# Shaping an antibody against a 3-hydroxyacyl-CoA dehydrogenase domain

The starting design is an antibody Fv of 238 residues, and the calculation cannot place it on its target with any confidence. That target is a 3-hydroxyacyl-CoA dehydrogenase NAD-binding domain-containing protein from Actinomycetes, possibly just one domain of it. All structures and binding effects here are computed, not measured.

Target: MTEKECAVTVERVGVVGAGQMGAGIAEVCARAHVDVLVCEQTRELTTAGRARILRSLDRGVSSGKITERERDHAARRLRFTSDL

Starting design: VH: EVQLVESGAEVKKPGASVKVSCKASGYNFKYNVMHWVRQAPGQRLEWMGWISILSEETKYSQKFQDRVTITRDTSASTAYMELSSLRSEDTAIYYCARLNIEIEPWWLGSGDDDGDYWGQGTLVTVSS VL: QSALTQPASVSGSPGQSITISCTGTSSDVGRKNYVSWFQQHPGKAPKLMLYDVSKRPSGVSSRFSGSKSGNTASLTISGLQAEDEADYYCSSLASSNTVVFGGGTKLTVL

This is the structural model for those sequences.
């Protein structure tokens, strides 16, 4: 194996907005083991975005799409800020 | 209903250690931060540190960082604060609290509602 | 880390308004809007009255309001009532991700 490809490896991603599309992007990246920083304009919007992502992860667990361990692993990758 | 229930009062000798427990219920413990705050008799509130339950990341007040250890047991929904090398000035009420303070960048789950929750306080008396 | 500066005591009569100040630095109170106010009656745990400078949690009277200018935050209590007599603490999140409390203010309702 096994040279690591530096140009292909993404370790951190910023997502602006946690509406339906932004939340989906953030979740997919977190499940792919990428550290995600989600930016919103206000604390209220970050709270709503966090709730959206958590509900989506929980639905994945209840439907059998992911395990609880996979959910927790993704959750550890997510951070939120209202600092632009 | 959210509750934070702390362990009972303790009497310790100088040089000993104390470990206070804080059992949480009624909210998503795993996705939150737990703070520890103390108050000596007649004195101000002093912040000691916090722990992120999910990541186990901690931050300590510079005053206490050499003597305090904050831990948790996620399956028991319990956080712990241990203070070592006790002295008489460590006599205080020790509170666990889920504070409405956003640690930046915020972890998932923090700030699910706009309130705060405090334990009932644990009196630790250090006397010879 | 020094405590945020609050007056040691303030007093007012029922129905009046009073204001309690909380002065910090550009690395805490002046950094962002992470200022909270707590009420503490004797023998009780603190209770959150305001967060993010001026926001009231559910169940807190609109008599409690807050503001900030530069490195100084203020809590205003209008229409003072006897039950408002308590100790009041401000807090802020510092740039080091640590929490700093103020020294506390004893409010007496005369």
């Amino acid at each position: 194996m096994t040279e690591k490809e530096c140009a292909v490896t993404v370790e951190r991603v910023g997502v602006v907005g946690a509406g339906q599309m932004g939340a989906g992007i953030a979740e997919v990246c977190a499940r792919a083991h990428v550290d995600v920083l989600v930016c919103e304009q206000t604390r209220e919007l970050t709270t709503a975005g966090r709730a959206r992502i958590l509900r989506s992860l929980d639905r994945g667990v209840s439907s059998g799409k992911i395990t609880e361990r996979e959910r927790d692993h993704a959750a550890r990758r997510l951070r939120f800020t209202s600092d632009l | 209903e959210v509750q934070l229930v702390e362990s009972g009062a303790e009497v310790k000798k100088p040089g000993a250690s104390v470990k206070v427990s804080c059992k949480a219920s009624g909210y998503n413990f795993k996705y939150n931060v737990m703070h520890w705050v103390r108050q000596a008799p007649g004195q101000r509130l002093e912040w000691m540190g916090w722990i992120s339950i999910l990541s186990e990341e901690t931050k300590y007040s510079q005053k206490f960082q050499d003597r305090v250890t904050i831990t948790r047991d996620t399956s028991a929904s319990t956080a712990y604060m241990e203070l070592s090398s006790l002295r008489s000035e460590d006599t205080a009420i020790y509170y666990c609290a889920r504070l409405n303070i956003e640690i930046e960048p915020w972890w998932l789950g923090s700030g699910d509602d706009d309130g705060d929750y405090w334990g009932q306080g644990t009196l630790v008396t250090v006397s010879s | 880390q020094s405590a945020l500066t609050q007056p040691a005591s303030v007093s007012g009569s029922p129905g009046q308004s009073i204001t309690i100040s909380c002065t910090g630095t550009s690395s805490d109170v002046g950094r962002k809007n992470y200022v909270s106010w707590f009420q503490q009656h004797p023998g009780k745990a603190p209770k959150l009255m305001l967060y993010d400078v001026s926001k009231r949690p559910s169940g807190v009277s609109s008599r409690f309001s807050g503001s900030k200018s530069g490195n100084t935050a203020s809590l205003t209590i209008s229409g003072l009532q006897a039950e408002d007599e308590a100790d009041y603490y401000c807090s802020s999140l510092a740039s080091s991700n640590t929490v700093v409390f103020g020294g506390g203010t004893k409010l007496t309702v005369l």

Binder residues carry H: or L: for the heavy or light chain, and target residues have no prefix. Numbering runs sequentially along each chain. Each design is built from, and compared with, the best one so far, called the parent.

## The heavy-chain loops

The first design combines H:L54H in CDR-H2 with H:G109R + H:G111L in CDR-H3, and predicted affinity falls. Neither it nor the parent has a dependable placement, so no contact explains the drop. Replacing glycines restricts a loop's shape, but the three mutations cannot be judged separately.

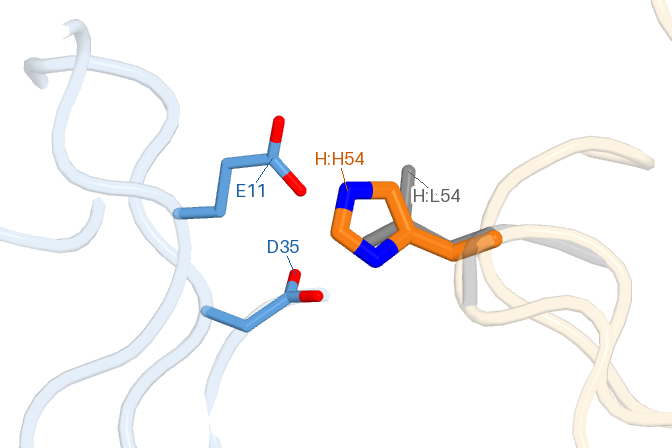
H:L54H near target E11 and D35, with the parent overlaid on the new pose; in close-ups the old side chain is gray, the new one orange and the target's residues blue. Only one of the repeated predictions is pictured each time, with dashes for its possible hydrogen bonds; the text goes by what most predictions agree on, which may be fewer bonds.

H:L108F, in CDR-H3, leaves predicted affinity about where it was. The binder remains unplaced with either hydrophobic side chain, so this says little about the position. The starting design stays the parent.

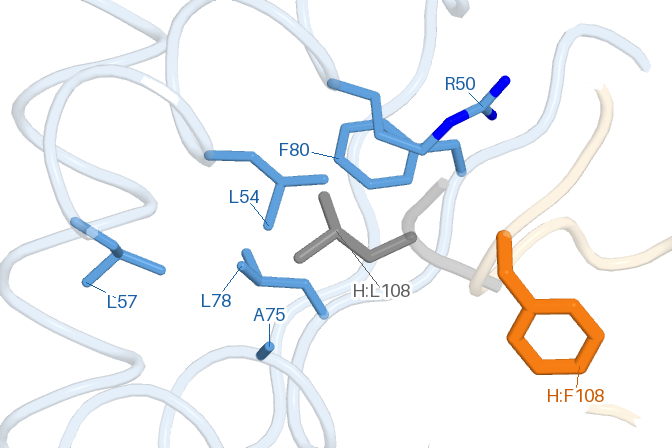
H:L108F with target R50, L54, L57, A75, L78 and F80.

H:L54Y + H:G111R is disfavored by the calculation. An aromatic ring in CDR-H2 and a positive charge in CDR-H3 still yield no reliable interface from which to read a cause.

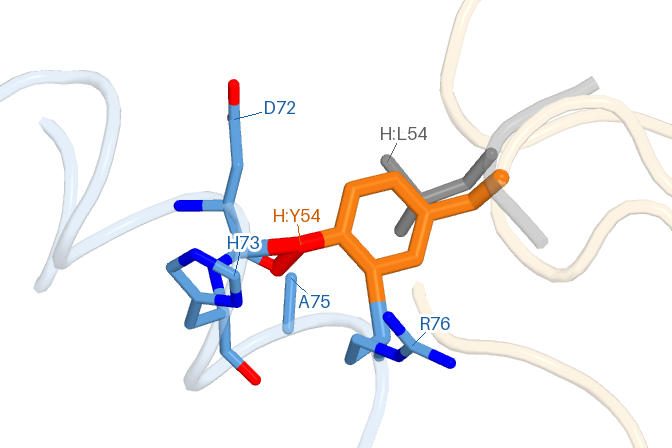
H:L54Y with target D72, H73, A75 and R76.

With H:N100D + H:I101L, near the start of CDR-H3, predicted affinity rises. The binder now takes a defined position, in which H:D100 forms a salt bridge with R43 on a target helix. H:L101 makes no lasting contact with the target.

Aspartate is about the size of asparagine but carries a negative charge, which suits an arginine partner. That makes H:N100D the likelier contributor, although the leucine could help by shaping the loop. Both mutations pass into the new parent.

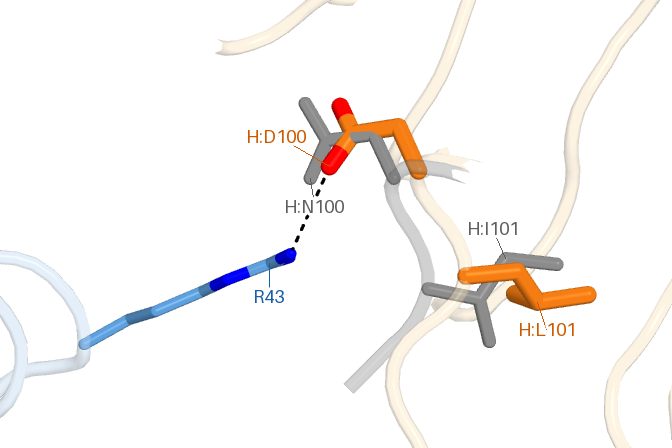
H:N100D + H:I101L with target R43.

## The middle of CDR-H3

H:L108A + L:P57D sends predicted affinity sharply down. In the parent, H:L108 nestles against R50, I53, L54, A75 and F80, a largely hydrophobic patch where helices meet a strand. L:P57, in CDR-L2, has no steady partner on the target. After the two mutations, the binder can no longer be placed reliably. Alanine is probably too short to fill the patch, though losing the proline may also matter.

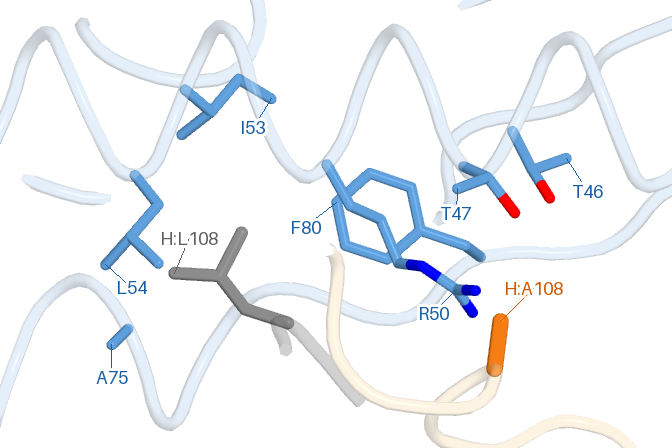
H:L108A overlaid on the parent's pose, with target residues including R50, I53, L54, A75 and F80.

The next design, H:L108F + L:K32R, is strongly disfavored. It alters both the leucine in that patch and a CDR-L1 lysine that forms a salt bridge with D83, and the placement again becomes uncertain. Arginine keeps the lysine's charge, so suspicion falls on the bulky phenylalanine. It made no difference in the unplaced starting design, but now there may be a close fit to disturb.

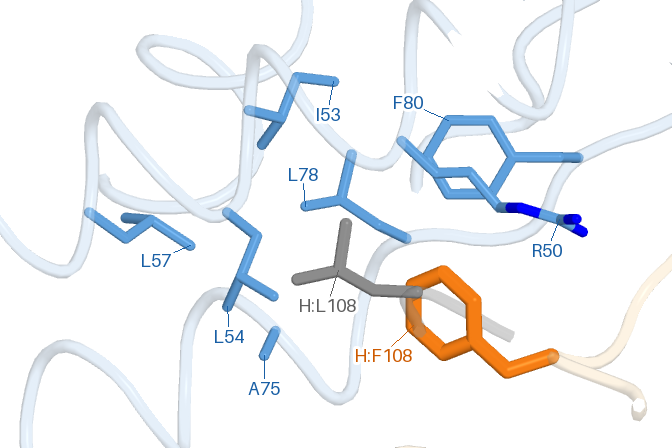
H:L108F overlaid on the parent's pose, with target residues including I53, L54, L57, L78 and F80.

H:W106K, on its own, is favored by the calculation. The tryptophan lay across R43, T46, R50, F80, T81 and S82. Lysine gives up most of that packing and brings a positive charge close to R50, while keeping the backbone hydrogen bond to F80 on the target's strand.

Those local changes hardly explain a gain, but the whole binder also shifts. H:E102 now rests against T81 and makes hydrogen bonds to it and to the backbone of S82. H:K30 loses its contacts with D72, including a salt bridge, but escapes the like charge of R71. Removing the large ring may let the loop sit better along the strand. This design becomes the parent.

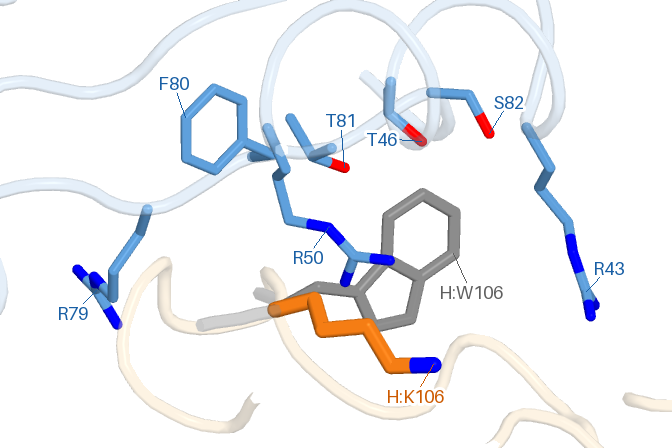
H:W106K with target residues including R43, R50, F80, T81 and S82.

## The light chain, facing R43 and D83

H:G111P + L:Y34F + L:Y51K raises predicted affinity. H:G111 had no regular target contact, and the proline only grazes R50, but the backbones of nearby H:L108 and H:S110 gain hydrogen bonds to that arginine. Proline may hold the loop in a shape that offers those backbone groups to the target.

The light-chain contacts give no clear reason for a gain. In CDR-L1, L:F34 leans on D83 as the tyrosine did, while L:K32 loses its salt bridge to D83. In the framework, L:K51 puts a positive charge near R43, where the tyrosine had no stable contact. No single mutation can take the credit, and all three are carried forward.

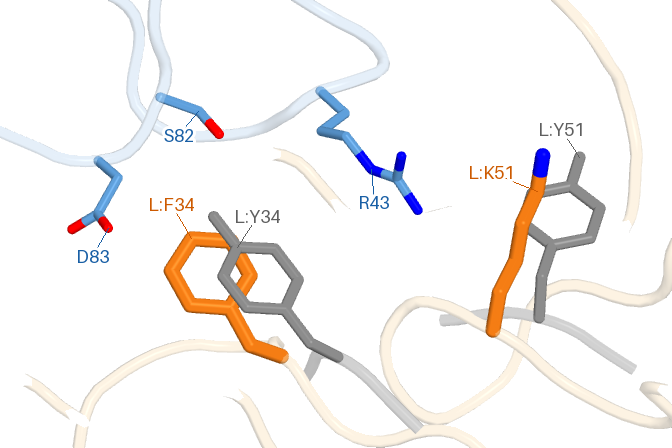
L:Y34F + L:Y51K with target R43, S82 and D83.

With L:F34H + L:D52Q, predicted affinity falls steeply. Histidine still lies against D83, but in CDR-L2 the salt bridge from L:D52 to R43 dwindles to a glancing contact from neutral glutamine. The changes reach the heavy chain too: H:D100 loses its backbone hydrogen bond to R43, H:E102 lets go of T81, and H:K106 ends up near R43's positive charge. A plausible reading is that L:D52 helps to position R43 and balance its charge, though the histidine may share the blame.

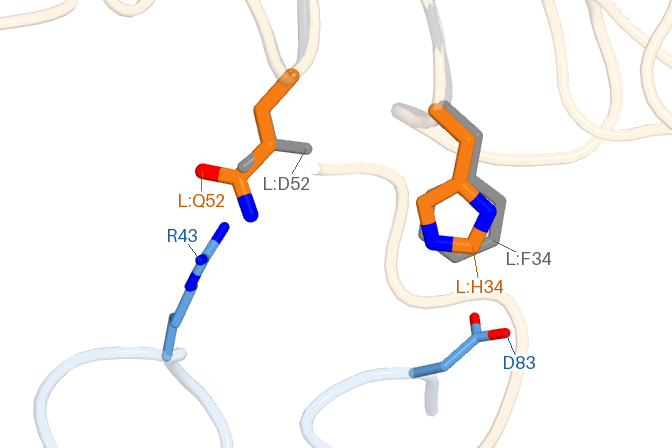
L:F34H + L:D52Q with target R43 and D83, the parent overlaid on the new pose.

## Along the target's strands

H:P105E, in CDR-H3, is heavily disfavored by the calculation. The proline sat against the strand residues L37, R79 and T81. Glutamate keeps L37 and R79 and adds a salt bridge to R12, but the binder moves, bringing H:K30 back toward R71 and D72 and giving H:Y31 a hydrogen bond to R71. H:E102 loses T81, and H:D100 loses its backbone hydrogen bond to R43. The new contacts apparently cannot repay the loss of a seating that the rigid proline may support.

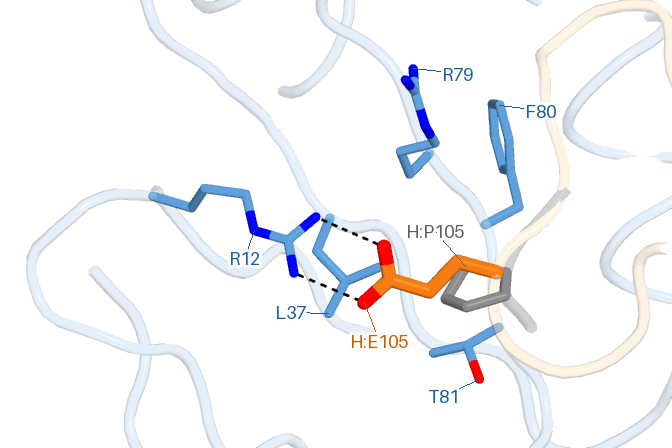
H:P105E with target R12, L37, R79, F80 and T81.

H:E102N + H:L108S + L:R31K brings a large fall in predicted affinity. All three original residues engage the target: H:E102 bonds to T81 and S82, H:L108 fills the hydrophobic patch, and L:R31 in CDR-L1 forms a salt bridge with D83. The new design has no trustworthy placement. A small polar serine seems poorly suited to the patch, and asparagine is shorter than glutamate and uncharged, but the loss cannot be divided among the mutations.

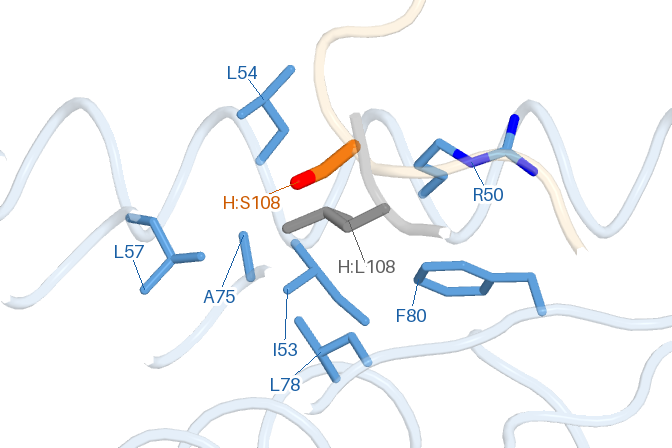
H:L108S with target residues including R50, I53, L54, L78 and F80.

## Around the charged residues

For L:D52N + L:N97I, predicted affinity drops far below the parent's. Position L:97, in CDR-L3, has no persistent target contact before or after. L:N52 loses the salt bridge to R43, and the backbone hydrogen bond from H:D100 to R43 disappears again. Two different neutral amides at L:52 have now accompanied the same losses. This suggests that the negative charge matters, although neither was tested alone.

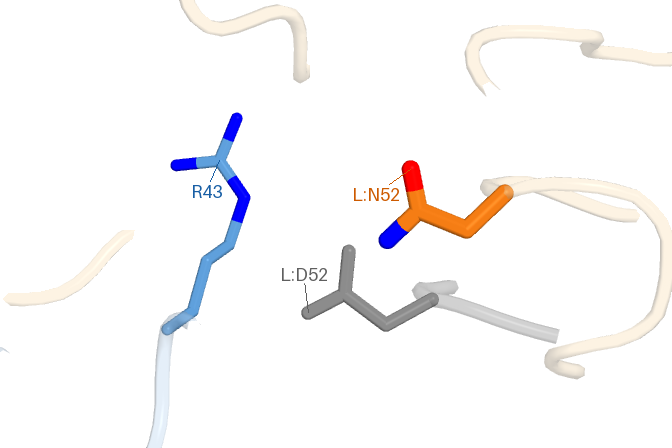
L:D52N with target R43.

H:S110Q makes essentially no difference to the calculation, and the parent is retained. This CDR-H3 position bonds to R50 through its backbone, and glutamine does so just as serine did. That probably explains why the longer side chain is tolerated.

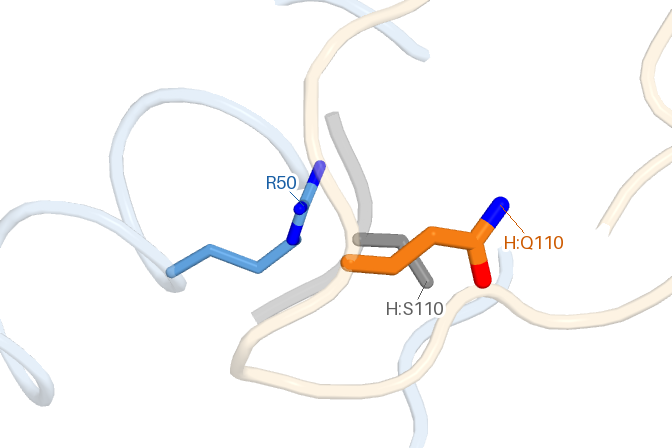
H:S110Q with target R50.

With L:K32R alone, predicted affinity holds about level. The lysine's hydrogen bond to the backbone of S82 gives way to a salt bridge with D83, and H:D113 gains a salt bridge with R43. Surface charge pairs compete with water, which may be why they add so little here. The mutation is not kept. Although the parent has since changed, this result also points toward phenylalanine as the trouble in H:L108F + L:K32R.

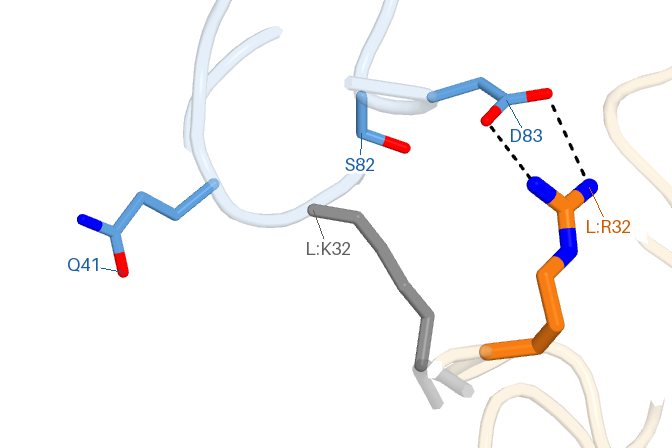
L:K32R with target Q41, S82 and D83.

## Where helices meet strand

H:L108V is strongly disfavored by the calculation. The parent's leucine touches R50, I53, L54, A75, L78 and F80, while its backbone bonds to R50 and to the backbone of L78. With valine, the binder's position becomes uncertain. This single mutation isolates the site and shows that being hydrophobic is not enough in the model. Valine is shorter and branches next to the backbone, so it may both underfill the patch and disturb the loop.

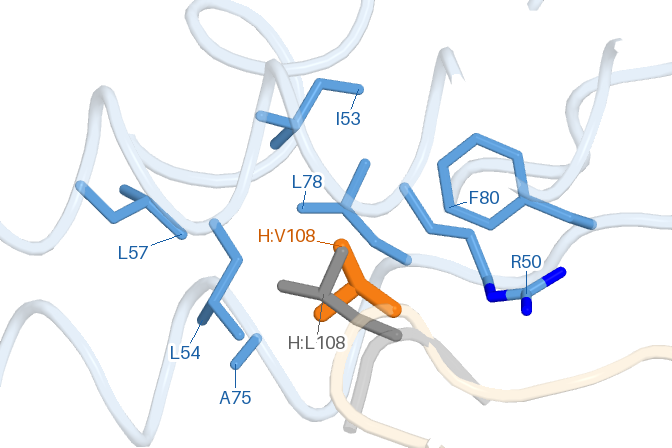
H:L108V overlaid on the parent's pose, with target residues including R50, I53, L54, A75, L78 and F80.

## The whole interface

The best design carries H:N100D + H:I101L + H:W106K + H:G111P + L:Y34F + L:Y51K. Its predicted affinity is far above that of the start, and its interface is modelled with moderate confidence.

Final design: VH: EVQLVESGAEVKKPGASVKVSCKASGYNFKYNVMHWVRQAPGQRLEWMGWISILSEETKYSQKFQDRVTITRDTSASTAYMELSSLRSEDTAIYYCARLDLEIEPKWLGSPDDDGDYWGQGTLVTVSS VL: QSALTQPASVSGSPGQSITISCTGTSSDVGRKNFVSWFQQHPGKAPKLMLKDVSKRPSGVSSRFSGSKSGNTASLTISGLQAEDEADYYCSSLASSNTVVFGGGTKLTVL

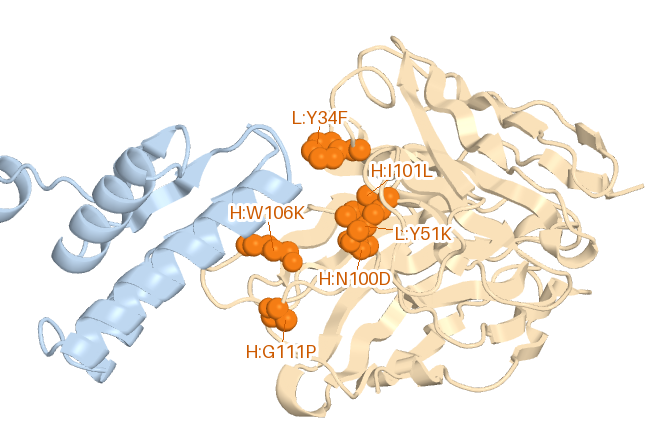
The final complex, with the target pale blue, the binder pale orange and the side chains that differ from the start as orange spheres.

The predictions favor a binder whose CDR-H3 follows the target's strand from L78 to T81 and sets a leucine, H:L108, into the neighboring hydrophobic patch. They favor proline at H:105 against L37, R79 and T81, and lysine over tryptophan at H:106. H:E102 supplies hydrogen bonds to T81 and S82, and H:W107, which was never varied, lies against R76 and R79.

Around that core, the favored design meets charge with opposite charge. The acidic H:D100 and L:D52 share R43, while R50 is held by H:D112 and the loop's backbone. The basic L:R31 and L:K55 pair with D83 and E44. There is some freedom at H:110 and L:32, which tolerate glutamine and arginine respectively.

The calculations argue against smaller or polar residues at H:108, and probably against an aromatic ring there or a neutral residue at L:52. They also discourage adding a salt bridge at the cost of the loop's fit along the strand.